Student: The target is the fructose-1-phosphate phosphatase YqaB: MTTSLPFDAVIFDLDGTLIDTELLCNETGVAACANLGHPVSMAFFEGLAGIDDTTRMQMIGTETGQPIDHGAFLAEWDRLCTLRFAEGVPLKAGALDLLGRIEGLGLPMAICTSSRRGPASEKVAAAGFGRFFRHVITFDDVKQPKPAPDPYLLAAEKLGIGPDRCLAFEDSDTGARSARAAGLHVVQIPDLHPPKQAHAHIVSATLLDGARQAGLLRD

The starting minibinder is: GALTPAEKRVTFTVQMGMFSFIRGGDRDNEADERELYALNELLERDEITADEFHARARAVLRR

A model of the two together, with the target as the first chain:
């Protein structure tokens, strides 16, 4: 009898799973508003998600009592994002700890991202965790992007591990659907909103708790 | 002025992050995304300035 790990590989989504892209955009967006004389709360700015850009500007103007200059806002937001990116991208809680633990288990890892190769490479470098991953599967690598299974099937293929022996971490319904359709075991760590669809095997608040629930970590 | 290759890569990465954040994942943005990539090619070849890149990228984002 052998004690074996429940998985032979781990595949991670990038944005919203390992790096806190939404925090970066929201923090800098709030700061950009404030720098232009339109202070808004984080909760207000986060509430603008999914709203078209023209309507967002109108809502900021209404909230703060005067119209915001759209071009000036985008220029200031871009400037602040660039500065924040140069200082290092914010990481999701427990990301480095989990990556280190998986490395300690001797399991290969890959990233499976909807980002294209250029931006994906820069984000991985800025996060400082490129050494953990044998492969980064990007939008450029597949004909059928998420939610199709193709990106996760390619990631498993590159690792040389059967999809049913791979554990995936995702934040979104789209990504969880993709990994599930590929036959991976799926942990979903939703960002701001609960999942609308039950695609994942496990839904957890944090990466470390999700890994424990999947049986990857025993503590 | 002229950006280093590393600065160009960061500039484009930030721009694509903002594009994705503004547009969300639900919309068909393929043409706008292609335009941003075409602008990046011009920036990479120094055929437009960083200021020109940002101004034109902002115009795409506002659509």
């Amino acid at each position: 009898m052998t004690t074996s790990l429940p998985f032979d590989a781990v595949i991670f989504d990038l944005d919203g799973t390992l790096i806190d892209t939404e925090l970066l955009c929201n923090e800098t967006g709030v700061a950009a508003c404030a720098n232009l004389g339109h202070p808004v709360s984080m909760a207000f700015f986060e509430g603008l998600a999914g709203i078209d850009d023209t309507t967002r500007m109108q809502m900021i103007g209404t909230e703060t009592g005067q119209p915001i200059d759209h071009g000036a806002f985008l220029a200031e937001w871009d400037r602040l994002c660039t500065l924040r990116f140069a200082e290092g991208v914010p990481l999701k809680a427990g990301a480095l700890d989990l990556l280190g633990r998986i490395e300690g288990l001797g399991l290969p890892m890959a990233i499976c991202t909807s980002s294209r190769r250029g931006p994906a490479s820069e984000k991985v470098a800025a996060a400082g965790f490129g050494r953990f991953f044998r492969h980064v599967i990007t939008f450029d690598d597949v004909k059928q992007p998420k939610p199709a299974p193709d990106p996760y099937l390619l990631a498993a293929e590159k690792l040389g591990i059967g999809p049913d022996r791979c554990l995936a971490f995702e934040d979104s319904d789209t990504g969880a659907r993709s990994a599930r359709a590929a036959g991976l075991h799926v942990v979903q760590i939703p960002d701001l909103h609960p999942p609308k669809q039950a695609h994942a095997h496990i839904v957890s608040a944090t990466l470390l708790d999700g890994a424990r629930q999947a049986g990857l970590l025993r503590d | 002025g002229a950006l280093t290759p590393a600065e160009k890569r960061v500039t484009f990465t930030v721009q694509m992050g903002m594009f994705s954040f503004i547009r969300g994942g639900d919309r068909d943005n393929e043409a706008d995304e292609r335009e941003l990539y075409a602008l990046n090619e011009l920036l990479e070849r120094d055929e437009i300035t960083a200021d020109e890149f940002h101004a034109r990228a902002r115009a795409v984002l506002r659509r």

Tutor: The structures and binding effects that follow may be plausible, but all are computed, not measured.

Student: What is the expected binding outcome of V14F/E33W?

Tutor: Probably greatly diminished binding. In the parent sequence, Val14 on helix 1 rests against target Cys81 and Phe85, while Glu33 on helix 2 pairs with target Arg116. The mutant has no reliable pose, so crowding by either ring is only a guess.

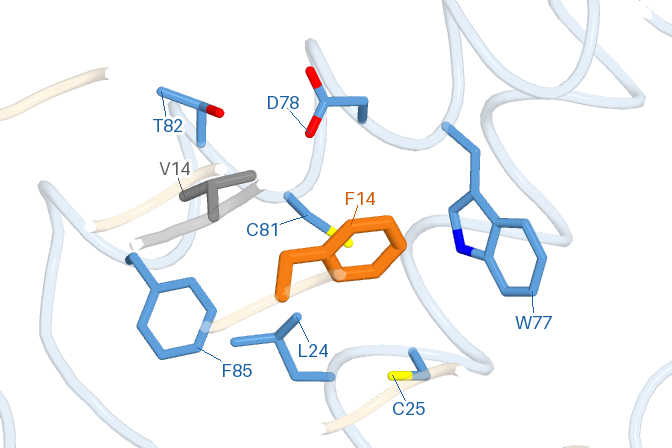
V14F near target Cys81 and Phe85, with the old side chain gray, the new one orange and target residues blue. Throughout, dashed lines are the polar contacts of just the one model drawn; a bond that most other predictions lack is treated as absent in the text.

Student: In what direction, if any, would R58Y move binding?

Tutor: Sharply downward, by prediction. Arg58 on helix 3 lies against target Leu74 and Ala75. The mutant cannot be placed with confidence, and the old contacts don't explain why.

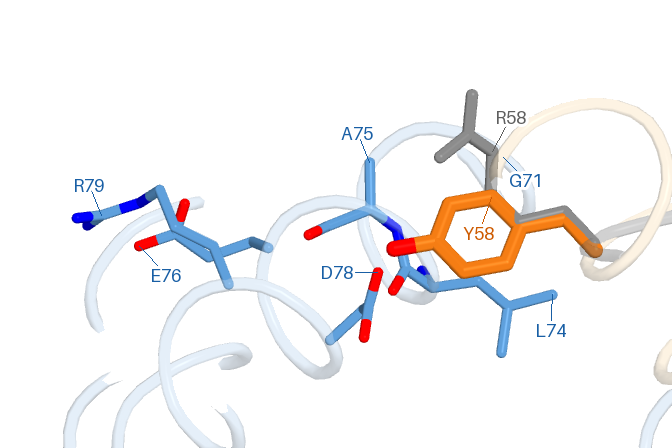
R58Y laid onto the parent's pose, near target Leu74, Ala75 and Asp78.

Student: I'm tempted to drop F21R/R58E. Would I miss a better binder?

Tutor: No, predicted binding declines steeply, with no dependable pose. Phe21 on helix 1 normally nestles among target Glu22, Cys25, Asn26 and Trp77. Arginine may fill that space poorly, or the binder's Glu58 may repel target Asp78.

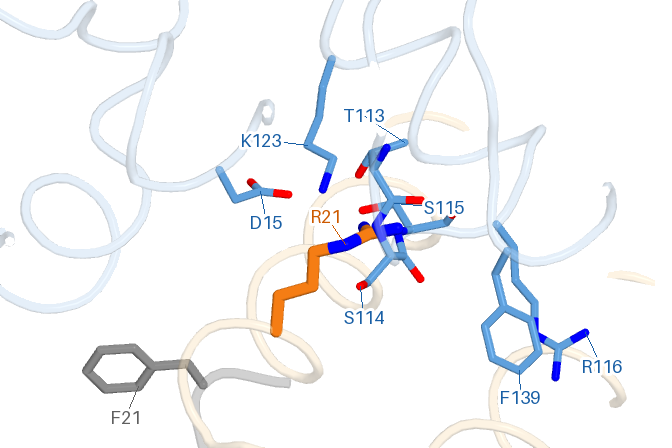
F21R laid onto the parent's pose, with target Asp15, Arg116 and Lys123.

Student: Evaluate V14E/E33S: better binder, worse binder, or equivalent?

Tutor: A far worse binder in the model, and its placement is uncertain. Glutamate would bring charge to the nonpolar target pair Cys81 and Phe85, while serine cannot keep the salt bridge to target Arg116. Either could contribute.

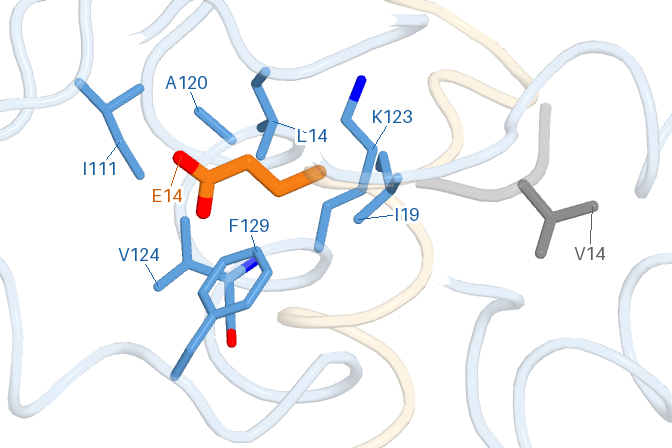
V14E laid onto the parent's pose, with target Ala120, Lys123 and Val124.

Student: Should I prioritize R58Y/R62A?

Tutor: Yes, predicted binding rises greatly, and this becomes the parent sequence. Tyr58 keeps the contacts with target Leu74 and Ala75 and adds a hydrogen bond to Asp78. Further along helix 3, Arg62 leaned on target His70 and Leu74, which alanine only grazes. Since R58Y alone fares badly, shortening residue 62 may let the ring settle in this background.

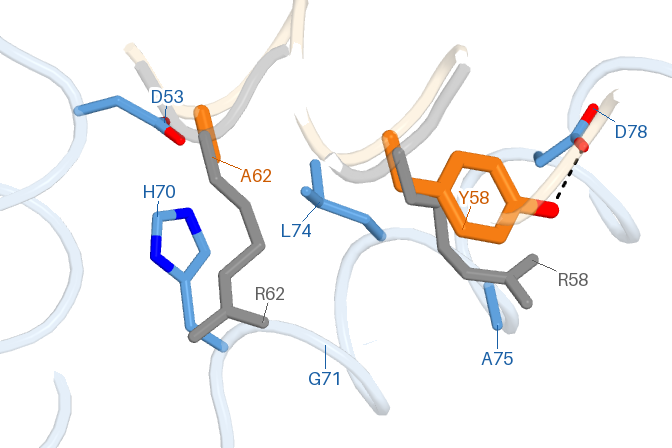
R58Y/R62A with target His70, Leu74, Ala75 and Asp78.

Student: What outcome is expected for H54N?

Tutor: Probably improved binding, so it is carried forward. His54 on helix 3 hydrogen-bonds to target Asp78, which asparagine hardly reaches. The binder's Thr13 gains contact with target Lys123, but its Met16 leaves target Pro119 and its Glu33 loses the salt bridge. These changes don't readily explain the gain.

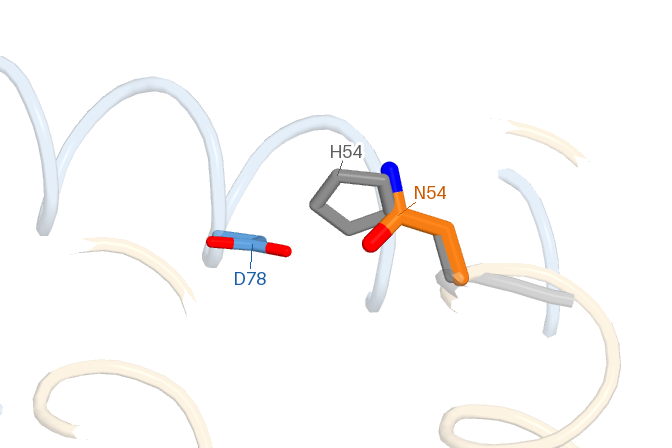
H54N beside target Asp78.

Student: Which way, if any, would Q15S/I22M move binding?

Tutor: Far downward, the prediction says, with no trustworthy pose. On helix 1, Gln15 hydrogen-bonds to target Asp78, and Ile22 sits against target Asp53 and Trp77. Serine may be too short, or methionine too long; this mutant can't separate them.

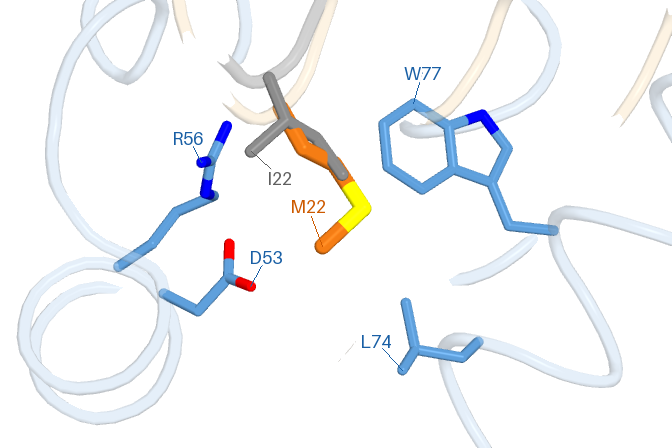
I22M with target Asp53, Arg56 and Trp77.

Student: Would dropping Q15I/G17M mean missing a better binder?

Tutor: Yes, it is predicted to bind better and becomes the parent sequence. Gly17 on helix 1 only brushes target Cys25, whereas methionine reaches target Thr21, Leu24, Phe85 and Lys123. The binder's Ile15 gives up the hydrogen bond to target Asp78, and its Met16 returns to target Pro119. Filling empty space with a nonpolar side chain plausibly helps, though neither substitution is tested alone.

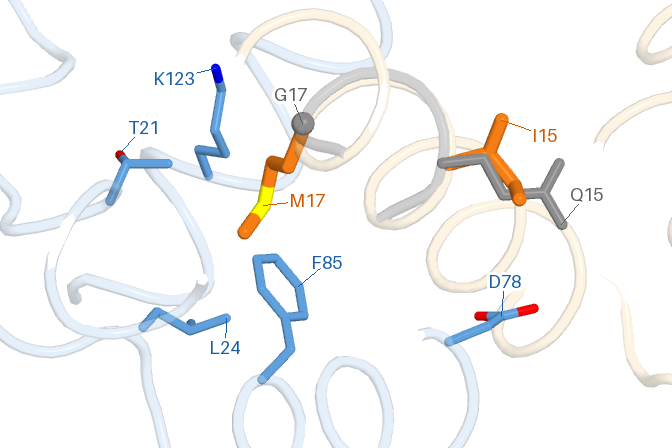
Q15I/G17M with target Thr21, Leu24, Asp78, Phe85 and Lys123.

Student: Is M17I/Y37V better, worse, or equivalent?

Tutor: About equivalent in the model, so the parent sequence stays. Ile17 holds target Phe85 and Lys123 but loses Thr21 and Leu24. On helix 2, Val37 keeps target Arg116 but loses Pro119. The smaller side chains apparently cover enough.

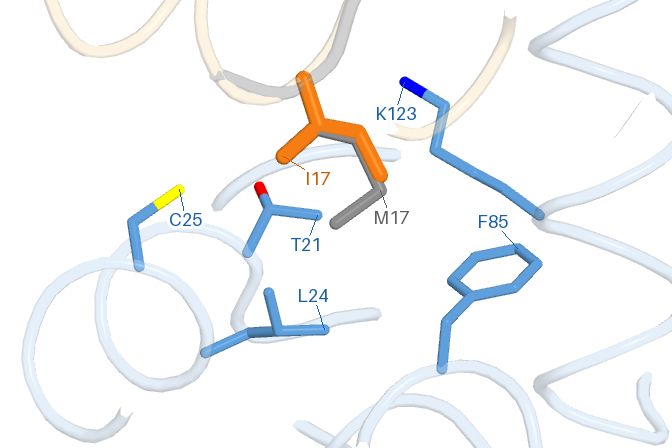
M17I with target Thr21, Leu24, Phe85 and Lys123.

Student: Does I22L/N54Y deserve priority?

Tutor: Not particularly; predicted binding is essentially unchanged. Leu22 stays on target Trp77 while trading Asp53 for Arg56. Tyr54, like asparagine, only skims target Asp78, so its ring seems to add little.

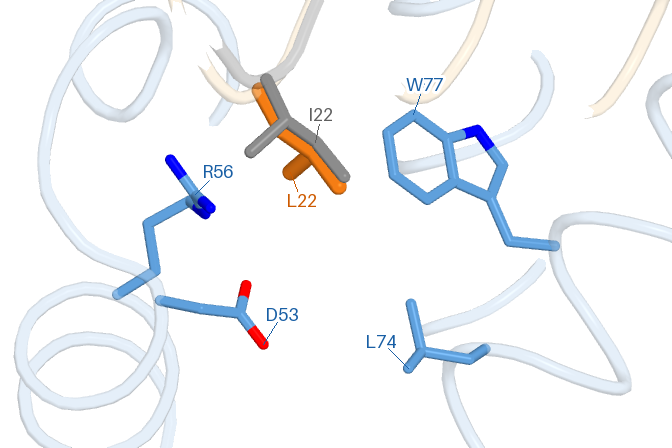
I22L with target Asp53, Arg56 and Trp77.

Student: What should I expect from A62R?

Tutor: Binding is expected to stay about the same, so Ala62 remains. Arginine regains its hold on target His70 and Leu74, which alanine scarcely meets. The binder therefore tolerates Arg62 alongside Tyr58 here, suggesting that alanine's earlier benefit depends on the surrounding sequence.

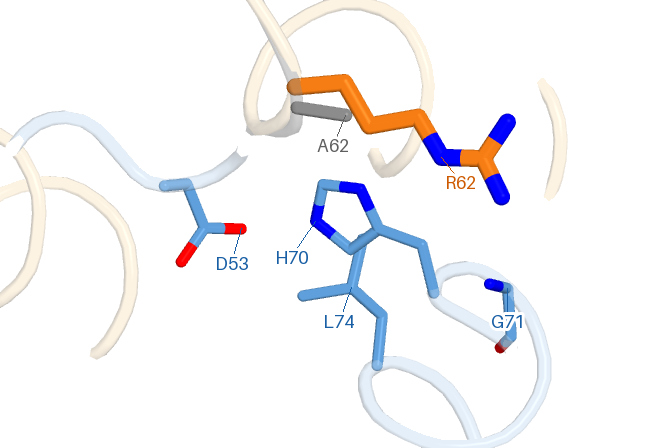
A62R with target His70 and Leu74.

Student: In what direction would I22S/N54Y move binding?

Tutor: Neither way; computed binding roughly stays put. Ser22 replaces packing against target Asp53 and Trp77 with hydrogen bonds to Asp53 and Arg56, while the binder's Tyr54 remains peripheral. Its Phe21 loses target Glu22 but gains a backbone hydrogen bond with target Gly50. The polar contacts may offset the lost packing.

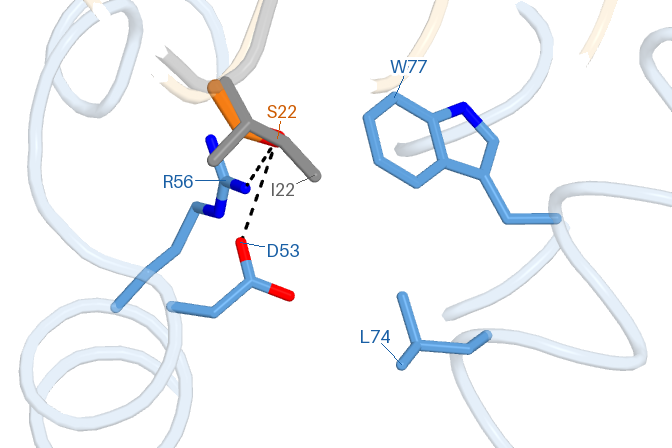
I22S with target Asp53, Arg56 and Trp77.

Student: If I drop V14R/I15N, do I lose a better binder?

Tutor: No, drop it; predicted binding falls a long way. Val14 fits against target Cys81, Thr82 and Phe85. Arginine forms a salt bridge with target Asp78 and a hydrogen bond with Thr82, but abandons Phe85. The binder's Asn15 makes no lasting contact, and its Arg9 loses packing with target Glu122. New polar bonds may not repay the loss of a snug nonpolar fit.

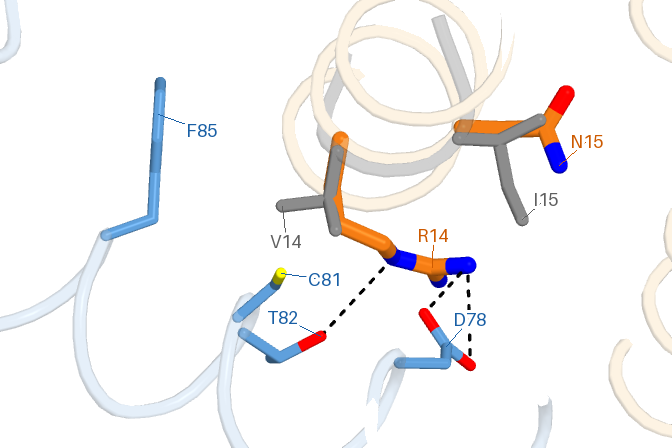
V14R/I15N with target Asp78, Cys81, Thr82 and Phe85.

Student: How does R27M/Y37D rate: better, worse, or equivalent?

Tutor: Roughly equivalent, by prediction. Arg27, in a binder loop, only grazes target Phe139 and Pro145, and methionine finds no steady partner. Asp37 swaps tyrosine's packing for a salt bridge with target Arg116, perhaps an even trade. The binder's Val14 also slips off target Phe85, so that contact alone seems dispensable.

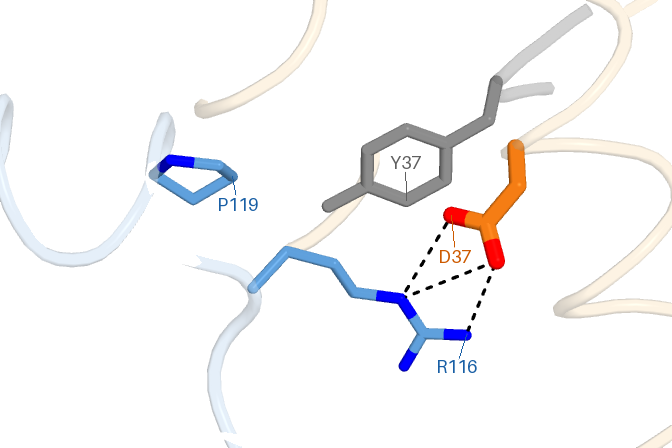
Y37D with target Arg116 and Pro119.

Student: Should R9M/M17I be high on my list to make?

Tutor: No particular reason; modelled binding hardly changes. Met9 on helix 1 loses arginine's salt bridge but lies against target Gly118 and Glu122, so the charge appears optional. Ile17 keeps all of methionine's partners except target Leu24, and the binder's Met16 loses target Pro119.

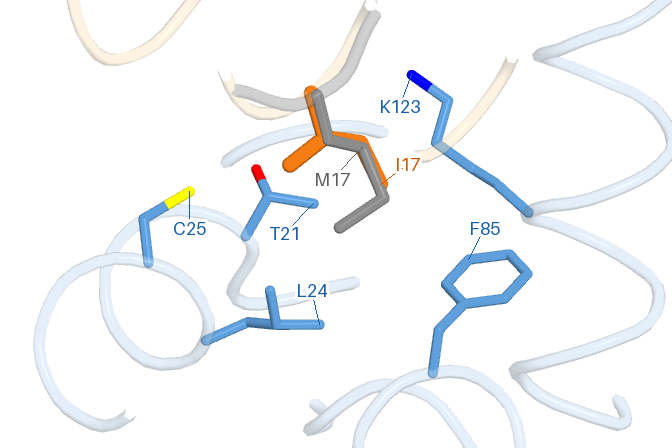
M17I near target Thr21, Leu24, Phe85 and Lys123.

Student: What is the expected outcome of R27Q/E33D?

Tutor: Probably unchanged binding. Gln27 stays at the fringe, just reaching target Lys146. Asp33 forms a salt bridge with target Arg116, which glutamate now only brushes. Competition from water may make that pairing worth little.

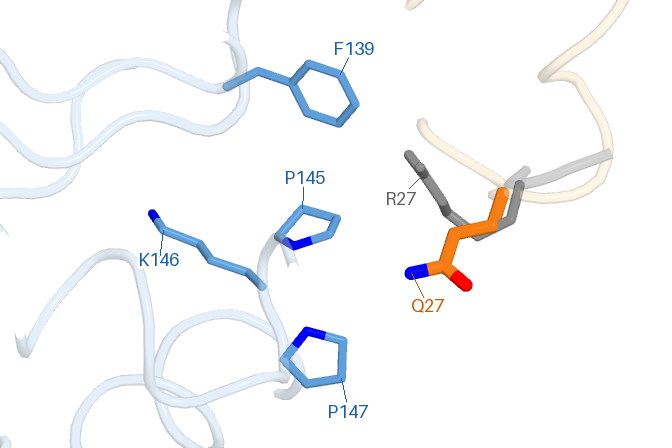
R27Q with target Phe139, Pro145 and Lys146.

Student: Where would I15F/Y37A move binding, if anywhere?

Tutor: Downward, in the prediction. Phe15 lacks even isoleucine's slight contact with target Asp78. Ala37 still meets target Arg116, but both it and the binder's Met16 lose target Pro119, although binder Met18 gains target Cys81. Uncovering the proline or leaving a ring without a partner could each be costly.

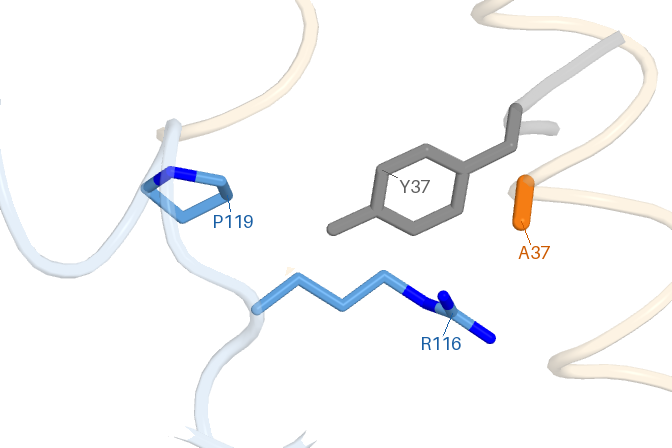
Y37A with target Arg116 and Pro119.

Student: Which design comes out best overall?

Tutor: The one carrying Q15I/G17M/H54N/R58Y/R62A, predicted to bind far better than the start: GALTPAEKRVTFTVIMMMFSFIRGGDRDNEADERELYALNELLERDEITADEFNARAYAVLAR

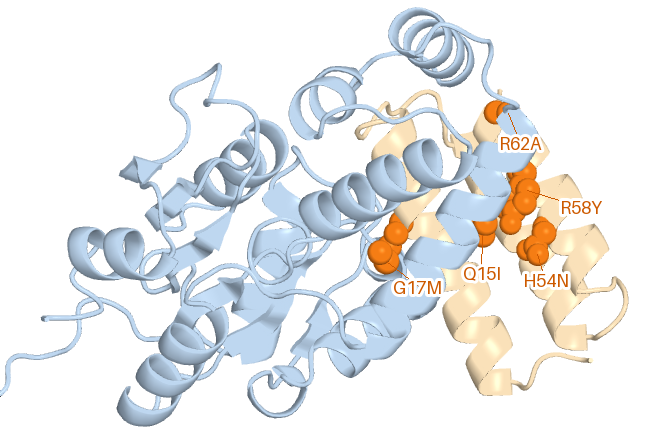
The final complex, with the target pale blue, the binder pale orange and side chains that differ from the start as orange spheres.

Student: So what does this target want from a binder?

Tutor: The predictions favor a largely nonpolar face on helix 1: compact Val14 against target Cys81 and Phe85, methionine or isoleucine at 17 reaching target Phe85 and Lys123, and Met18 and Phe21 against target Trp77. On helix 3 they favor Tyr58 bonded to target Asp78, though its benefit appears only when it arrives with Ala62, and asparagine over histidine at 54.

Binder position 22 accepts isoleucine, leucine or hydrogen-bonding serine, and 37 accepts tyrosine, valine or aspartate, while 9, 27 and 33 look permissive. The predictions discourage bulk or charge at 14, arginine at 21, methionine at 22 and alanine at 37, although each warning comes from a double mutant. No mutant that adds a salt bridge improves predicted binding, so close packing looks the better priority.